# Side-chain changes in a minibinder against Immunity protein 22

The target was Immunity protein 22 from Mucilaginibacter, possibly a single domain of it: MDYTITPYESLGNISLGLHRNEIRELLKEPYTEFYRSESSKAPIDFYVDLGLLINYEENFLCEAIEIVKPANPILFTIELLNLPYASVEEQIADWDDGLKIMSTGFTSYKFGVGVYAPNRDDSPNEISESVIVFKKGYYD

The starting design was an 80-residue minibinder: MRRRVTVRVKRDVKITEEELSRLEVKSIDLDEAEELVREARVVGVVAVSRDVAVIIVERDGELEAYAVRLEDGELVVEYE

Backbone model:
């Protein structure tokens, strides 16, 4: 599967804004659903074999894709889950001088990408745990 | 000050494609996760975000997957 990130638009062939039914037809893989909290009105579809968690708005349009192993998300030429966290942060900072760096990773609002690395303070050279690709307005 | 539950995980867990295809993910809270990890061996953790993590456990030779709602708590992962 193609895991190339197109900022604010897609992960491979999976476009942000696609309806849940379209994503299921596109992927044709086993998935299971769960809810982020008891108050959530839209599910998450977890495609375990693909390493994808598809997040939906209440209208079931894809608003964000969370990406874990075995997926290999790539932004430009940077393999976000195959390089040490510190190397990823440094390389993305070269392209985004407004990078929001936090104790648990970073968010690039320029590229619509976040990297989750909860152990970065103690183990900056470990592989990051997950990546999120999100649509415009997701954090509004 | 956050509620913390420690999870000890085997470092090199191999899960077959057939086993992965059978996993059903059930939602639980952090209190349920604490009880679960006392009864089952944790073989994988996917730290999705600060408010949800997925743990994979082995119980009686079978794999089970749980989405843990972290809310105002935290999973602390230690690899063995």
């Amino acid at each position: 599967m193609d895991y190339t990130i197109t900022p604010y638009e897609s992960l491979g062939n999976i476009s942000l804004g696609l309806h849940r039914n379209e994503i299921r037809e596109l992927l044709k893989e086993p998935y299971t659903e769960f809810y982020r909290s008891e108050s959530s009105k839209a599910p998450i579809d977890f495609y375990v074999d693909l390493g994808l968690l598809i997040n939906y708005e209440e209208n079931f349009l894809c608003e964000a894709i969370e990406i874990v192993k075995p997926a290999n998300p790539i932004l430009f030429t940077i393999e976000l889950l195959n390089l040490p966290y510190a190397s990823v942060e440094e390389q993305i900072a070269d392209w985004d001088d407004g990078l929001k760096i936090m104790s648990t990773g970073f968010t690039s609002y320029k590229f619509g990408v976040g990297v989750y690395a909860p152990n970065r303070d103690d183990s900056p050279n470990e592989i990051s745990e997950s990546v999120i690709v999100f649509k415009k307005g997701y954090y509004d | 000050m956050r509620r913390r539950v420690t999870v000890r995980v085997k470092r090199d867990v191999k899960i077959t494609e057939e086993e992965l295809s059978r996993l059903e993910v059930k939602s639980i809270d952090l209190d349920e996760a604490e009880e679960l990890v006392r009864e089952a061996r944790v073989v994988g953790v996917v730290a999705v975000s600060r408010d949800v993590a997925v743990i994979i456990v082995e119980r009686d030779g079978e794999l089970e997957a749980y989405a843990v709602r972290l809310e105002d708590g935290e999973l602390v992962v230690e690899y063995e």

The site on the target combined strands and loops with a few helical residues. It offered aromatic and aliphatic side chains, including F34, F46, V48, L53 and V68, alongside polar and charged ones such as R36, D49, E66 and S130.

All structures and outcomes here came from computation, not from experiment. Each candidate carried one change to the binder and was compared with the reference, the best design up to that point.

## V48->E

With V48->E in place, the binder was predicted to underperform the starting design, which served as the first reference. The change put a negative charge at a hydrophobic loop position. Neither design could be placed reliably on the target, so contacts could not explain the loss.

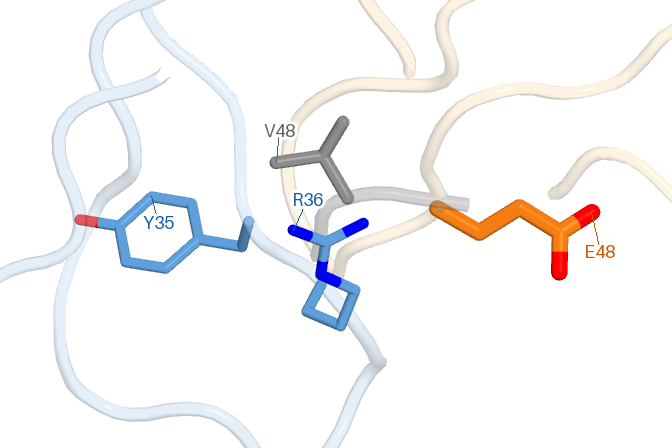
V48->E, with the old binder laid onto the new pose, showing the old side chain in gray, the new one in orange, and target Y35 and R36 in blue. Here and below, any dashes link polar atoms that lie close in one sampled model; a bond that most other predictions lack is treated as absent in the text.

## A47->I

The A47->I variant was expected to bind less tightly than the reference. Isoleucine added branched bulk to the same binder loop, but the binding geometry was uncertain before and after, leaving the cause open.

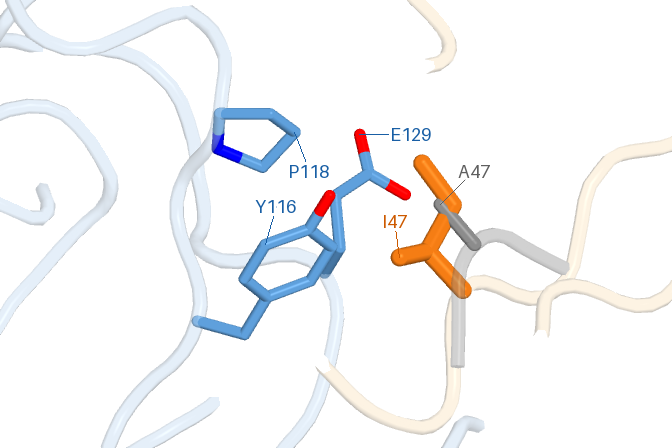
A47->I with target Y116, P118 and E129.

## A67->D

A67->D was expected to weaken binding. Aspartate generally suits strands poorly, which may have mattered in the binder's fifth strand, although neither model gave dependable contacts. The starting design remained the reference.

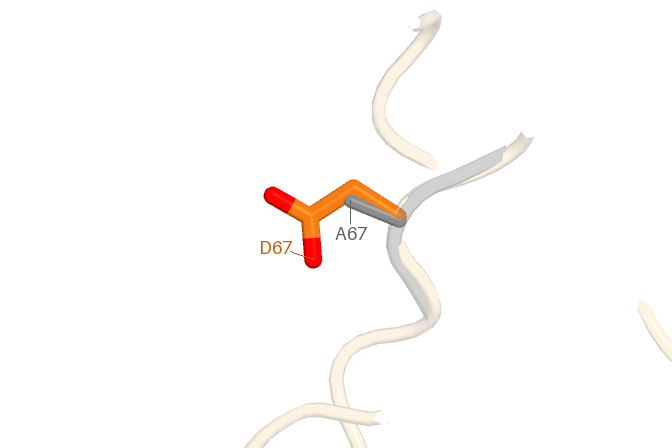
A67->D, with the old binder laid onto the new pose and no target residue near enough to draw.

## E17->A

In the presence of E17->A, predicted binding was greatly enhanced. Whereas the reference had no reliable placement, this candidate set A17, in the binder's first helix, against target P30, with a backbone hydrogen bond to target D49.

A glutamate there would plausibly have been repelled by that aspartate, or been too long for so close an approach. Alanine removed both charge and bulk, and it also favors helices. This candidate became the reference.

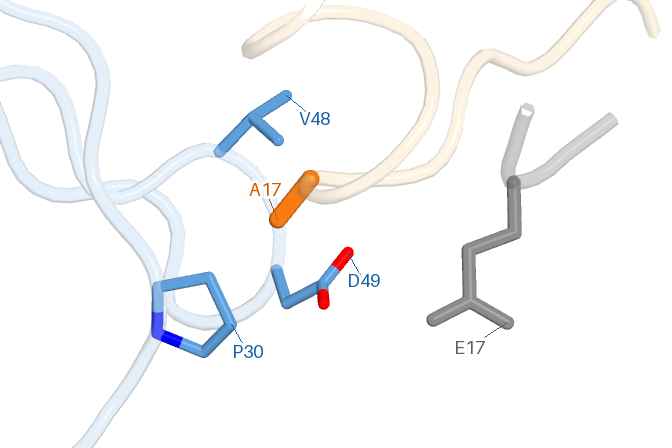
E17->A with target P30, V48 and D49, the old binder laid onto the new pose.

## V46->L

The next change, V46->L, gave a binder modelled to hold about as tightly as the reference. Valine in this loop rested on target F46, and leucine reached target V48 as well. Binder V25 gained contact with target T32, but binder S49 lost its packing against target E66, and binder R50 its hydrogen bond to target T107. Gains and losses may have cancelled, and valine stayed.

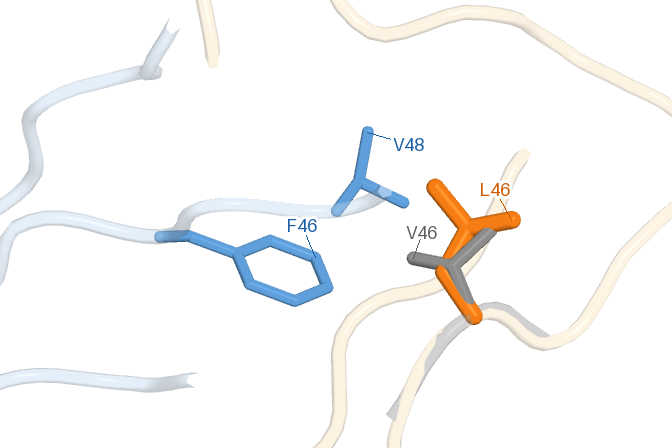
V46->L with target F46 and V48.

## T16->Y

With T16->Y in place, the binder was predicted to fall short of the reference. Threonine and tyrosine alike only grazed target V48 and D49 from this loop position, so the ring added no real packing. The contacts did not explain the decline, and the change was dropped.

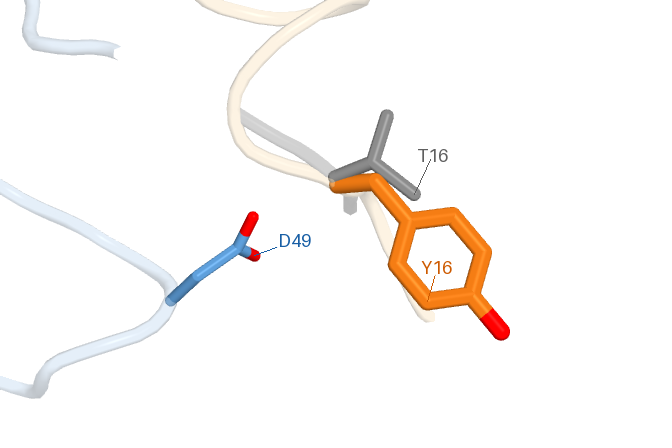
T16->Y with target D49.

## S27->W

The S27->W variant was expected to bind far less tightly than the reference. Serine, in the binder's second strand, lay at the fringe of target Y35, R36 and S37. With tryptophan, the binder no longer had a dependable position on the target, suggesting that the large ring could not fit beside that loop. Serine was retained.

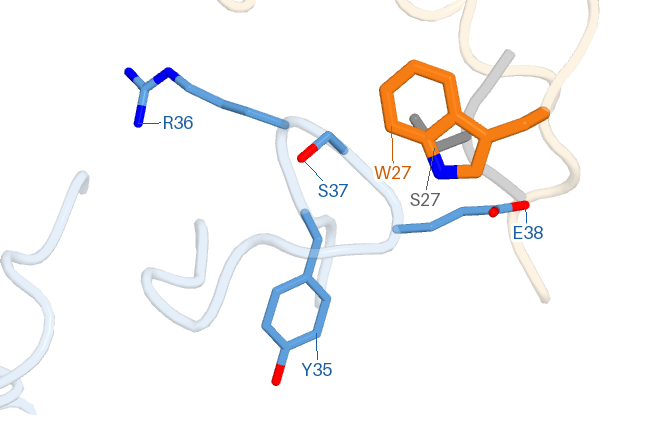
S27->W with target Y35, R36, S37 and E38.

## L23->K

L23->K was expected to weaken binding. This loop leucine had no consistent contact with the target, and lysine merely brushed target T32, against which binder V25 now packed. Nothing there accounted for the loss. Leucine may have supported the binder's own structure, and it stayed.

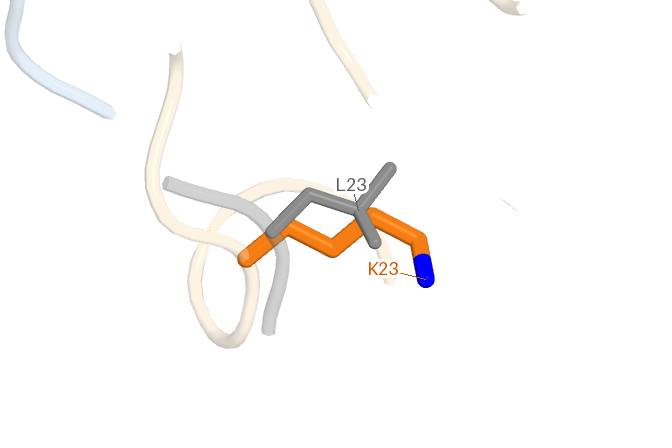
L23->K, with no target residue near enough to draw.

## S49->T

In the presence of S49->T, modelled binding was enhanced. Serine in this binder loop hydrogen-bonded to target E66 and packed against it. Threonine preserved both interactions and also packed against target S130.

The likely advantage was threonine's methyl group, which could fill a little more space without giving up the hydroxyl. The change joined E17->A in the new reference.

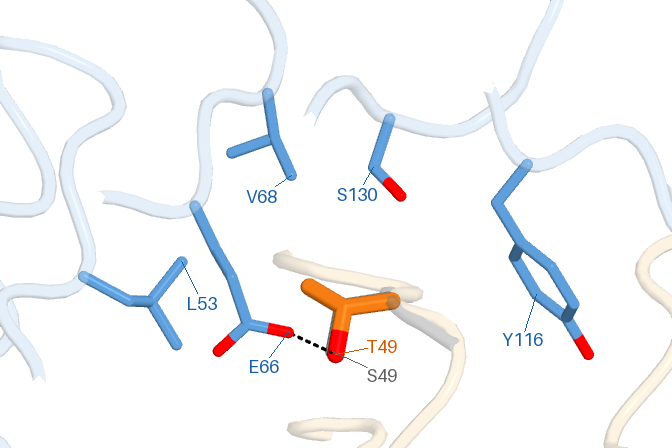
S49->T with target L53, E66, V68, Y116 and S130.

## R69->N

When R69->N was evaluated, the result was a binder predicted to be about as tight as the reference. Arginine in the fifth strand lay against target R36 and S37. Asparagine packed only against R36, but hydrogen-bonded to its backbone.

Elsewhere, binder R50 gained hydrogen bonds to target Y139 and the target F106 backbone, and binder D51 met target R36, while binder S27 lost its bond to that residue's backbone. The rearrangement brought no clear benefit and was not kept.

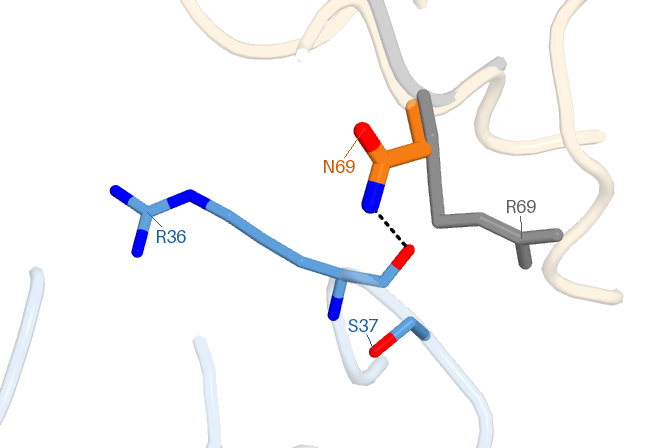
R69->N with target R36 and S37.

## V54->L

With V54->L in place, the binder was computed to roughly match the reference. Either side chain packed from the fourth strand onto target F34 and F46, which apparently tolerated a slightly larger aliphatic partner. A salt bridge formed between binder D51 and target R36, while the backbone bond from binder A17 to target D49 disappeared. Valine stayed.

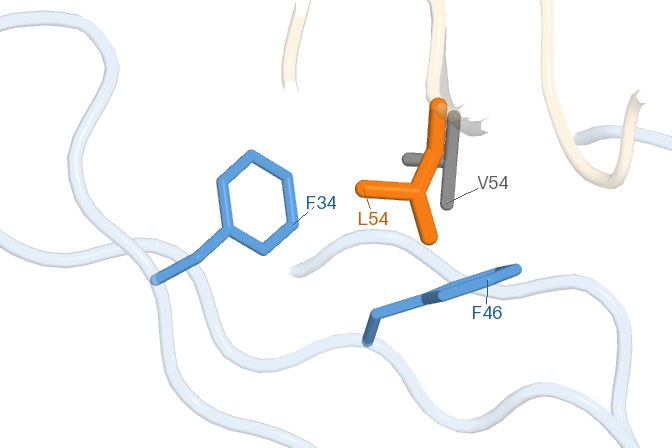
V54->L with target F34 and F46.

## L20->E

The L20->E variant was expected to bind much less tightly than the reference. From the first helix, leucine covered target T32, F46 and V48, whereas glutamate reached only the last of these. Binder A17 lost its hold on target P30 and D49, and binder S27 its bond to the target R36 backbone.

A carboxylate is costly to bury against nonpolar surface, which probably unsettled the helix's fit. A new salt bridge from binder D51 to target R36 did not compensate, and leucine was retained.

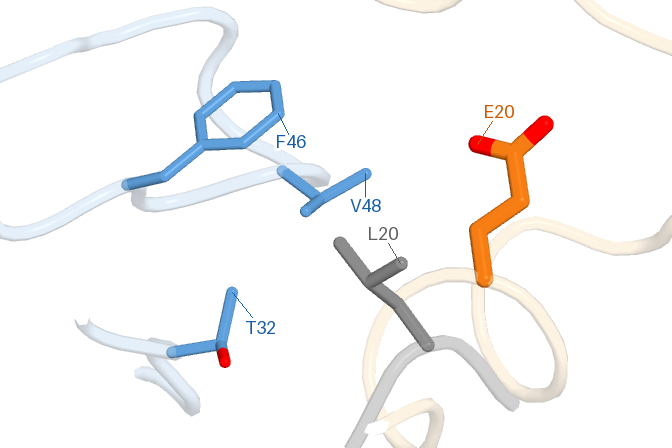
L20->E with target T32, F46 and V48.

## T49->N

T49->N was expected to weaken binding sharply. Asparagine kept the hydrogen bond and packing with target E66 but lost threonine's contact with target S130. Binder V48 also came away from target E129, and binder S27 lost its bond to the backbone of target R36, although binder D51 gained packing and a salt bridge with that arginine.

Serine, threonine and asparagine all bonded to target E66, so shape probably separated them, with the larger amide fitting worst. Threonine stayed.

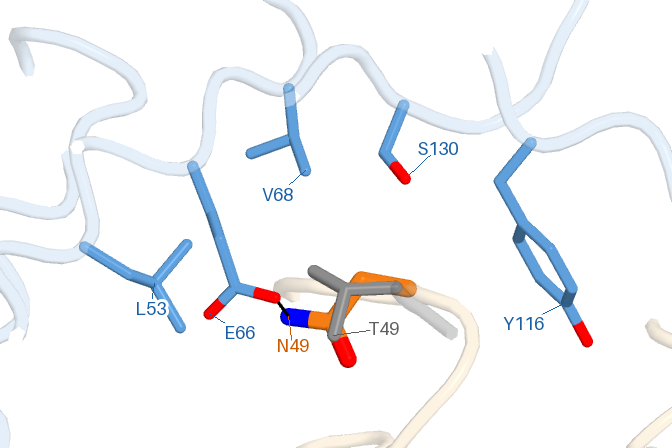
T49->N with target L53, E66, V68, Y116 and S130.

## D51->Q

In the presence of D51->Q, predicted binding was essentially unaffected. The loop aspartate sat near the like charge of target E66. Neutral glutamine packed against target R36 and E66 and hydrogen-bonded to target N55, E66 and Y138. Binder T49 and R50 gained contacts too.

However, binder L20 parted from target T32, binder V25 from target F34, and binder S27 from the target R36 backbone. A better local fit seemed to be paid for elsewhere, and the reference stood.

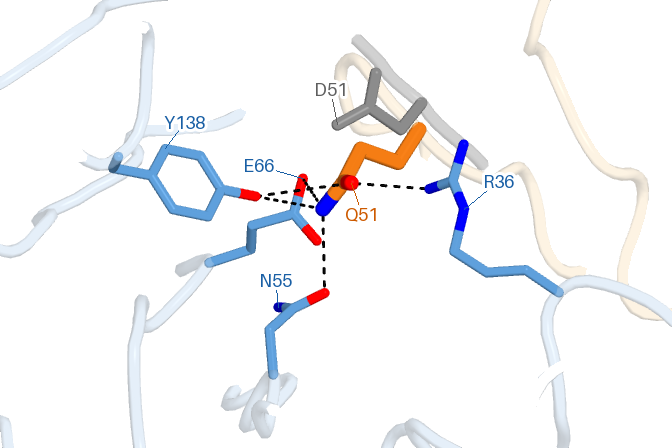
D51->Q with target R36, N55, E66 and Y138.

## V25->Y

The candidate carrying V25->Y was a looser predicted binder than the reference. Valine in this loop touched target F34, while tyrosine spread over target T32, F34 and F46, and binder D51 gained packing and a salt bridge with target R36.

Yet binder A17 lost target P30 and D49, and binder L20 lost target T32. The ring may have won its contacts by displacing the first helix. It was not carried forward.

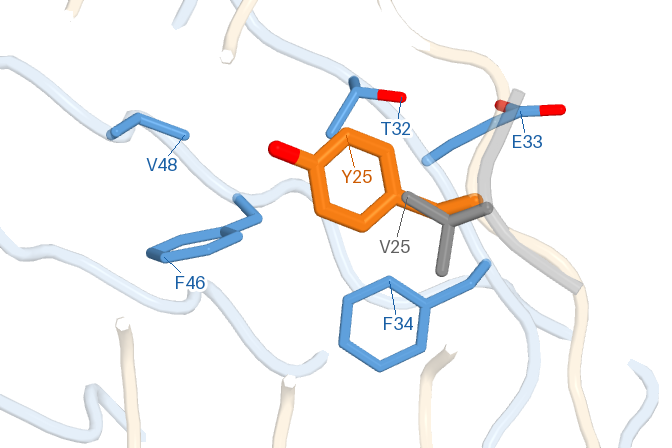
V25->Y with target T32, E33, F34, F46 and V48.

## A47->I, revisited

With A47->I placed in the current reference, the binder was predicted to perform far worse. Alanine nestled against target F46 and V68, and isoleucine added target L53. Next door, however, binder V48 lost its packing against target E129 and its backbone hydrogen bond to target S130. The extra bulk probably propped the loop away from that target strand, and alanine stayed.

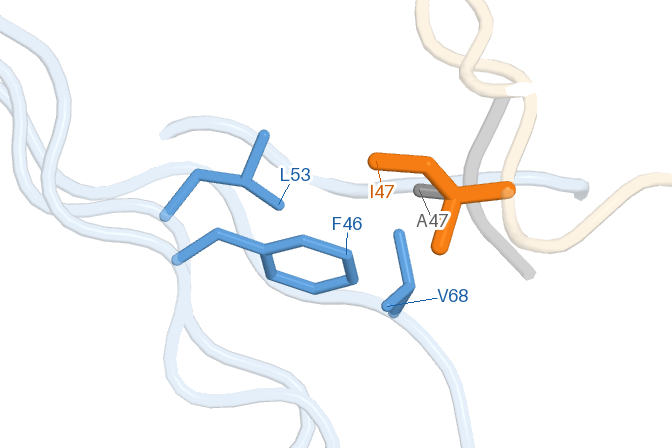
A47->I with target F46, L53 and V68.

## S27->V

The S27->V variant was expected to bind about as well as the reference. In this background, serine hydrogen-bonded to the backbone of target Y35 and R36, while valine only skimmed target F34 and Y35. Those bonds thus seemed dispensable, and tryptophan's earlier penalty looked more like a matter of size. The reference was unchanged.

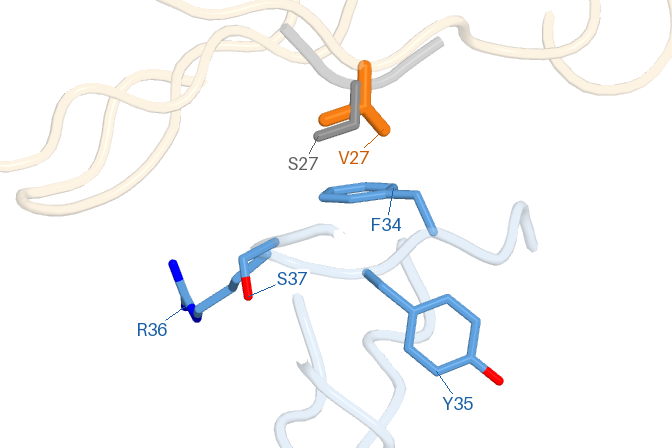
S27->V with target F34, Y35, R36 and S37.

## V46->P

V46->P was expected to improve binding. Proline packed against target F46 just as valine had, so the contacts did not explain the gain. Because its ring restricts the backbone, proline may have held the binder loop in a shape suited to the target, something leucine's longer reach would not have done. This candidate became the reference.

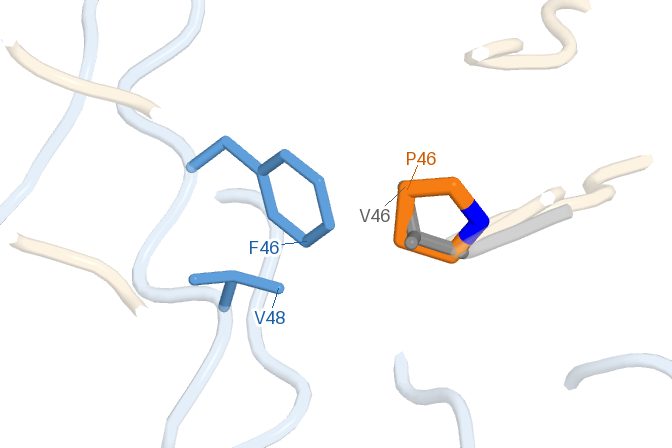
V46->P with target F46 and V48.

## I15->L

Evaluating I15->L gave a binder modelled to be about as tight as the reference. Both isomers made only glancing contact with target V48 and D49, so the branching of this peripheral loop residue apparently mattered little. Isoleucine was retained.

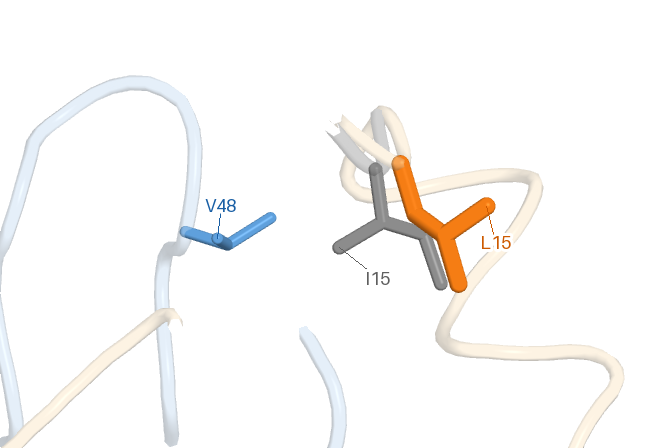
I15->L with target V48.

## The resulting design

The best design overall combined E17->A, S49->T and V46->P, and was predicted to bind far better than the start: MRRRVTVRVKRDVKITAEELSRLEVKSIDLDEAEELVREARVVGVPAVTRDVAVIIVERDGELEAYAVRLEDGELVVEYE

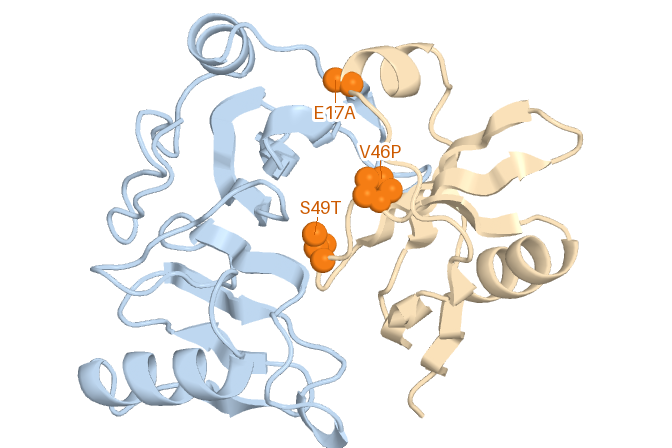
The whole final complex, with the target in pale blue, the binder in pale orange and the side chains that differ from the start as orange spheres.

## What this target wants from a binder

The predictions favored compact nonpolar side chains over target F34 and F46, supplied by binder L20, V25, P46, A47, V52, V54 and A67. In the binder's first helix, they favored a small, uncharged residue at position 17, beside target P30 and D49, and a hydrophobic one at position 20. Glutamate was strongly disfavored at both.

In the binder loop facing target F46, E66 and S130, the preferred pattern was proline at 46, alanine at 47 and threonine at 49, which offered a hydroxyl along with modest packing. Binder V48 made a backbone hydrogen bond to target S130, and binder R50 engaged target T107, V115 and Y116, although its contribution was never tested separately.

The substitutions tried at binder positions 15, 51, 54 and 69 were tolerated. The predictions argued against large rings at 16, 25 and 27, isoleucine at 47, asparagine at 49 and lysine at 23, and, without a reliable structure to explain it, against acidic residues at 48 and 67. Added contact was favored when it left the neighboring interactions intact.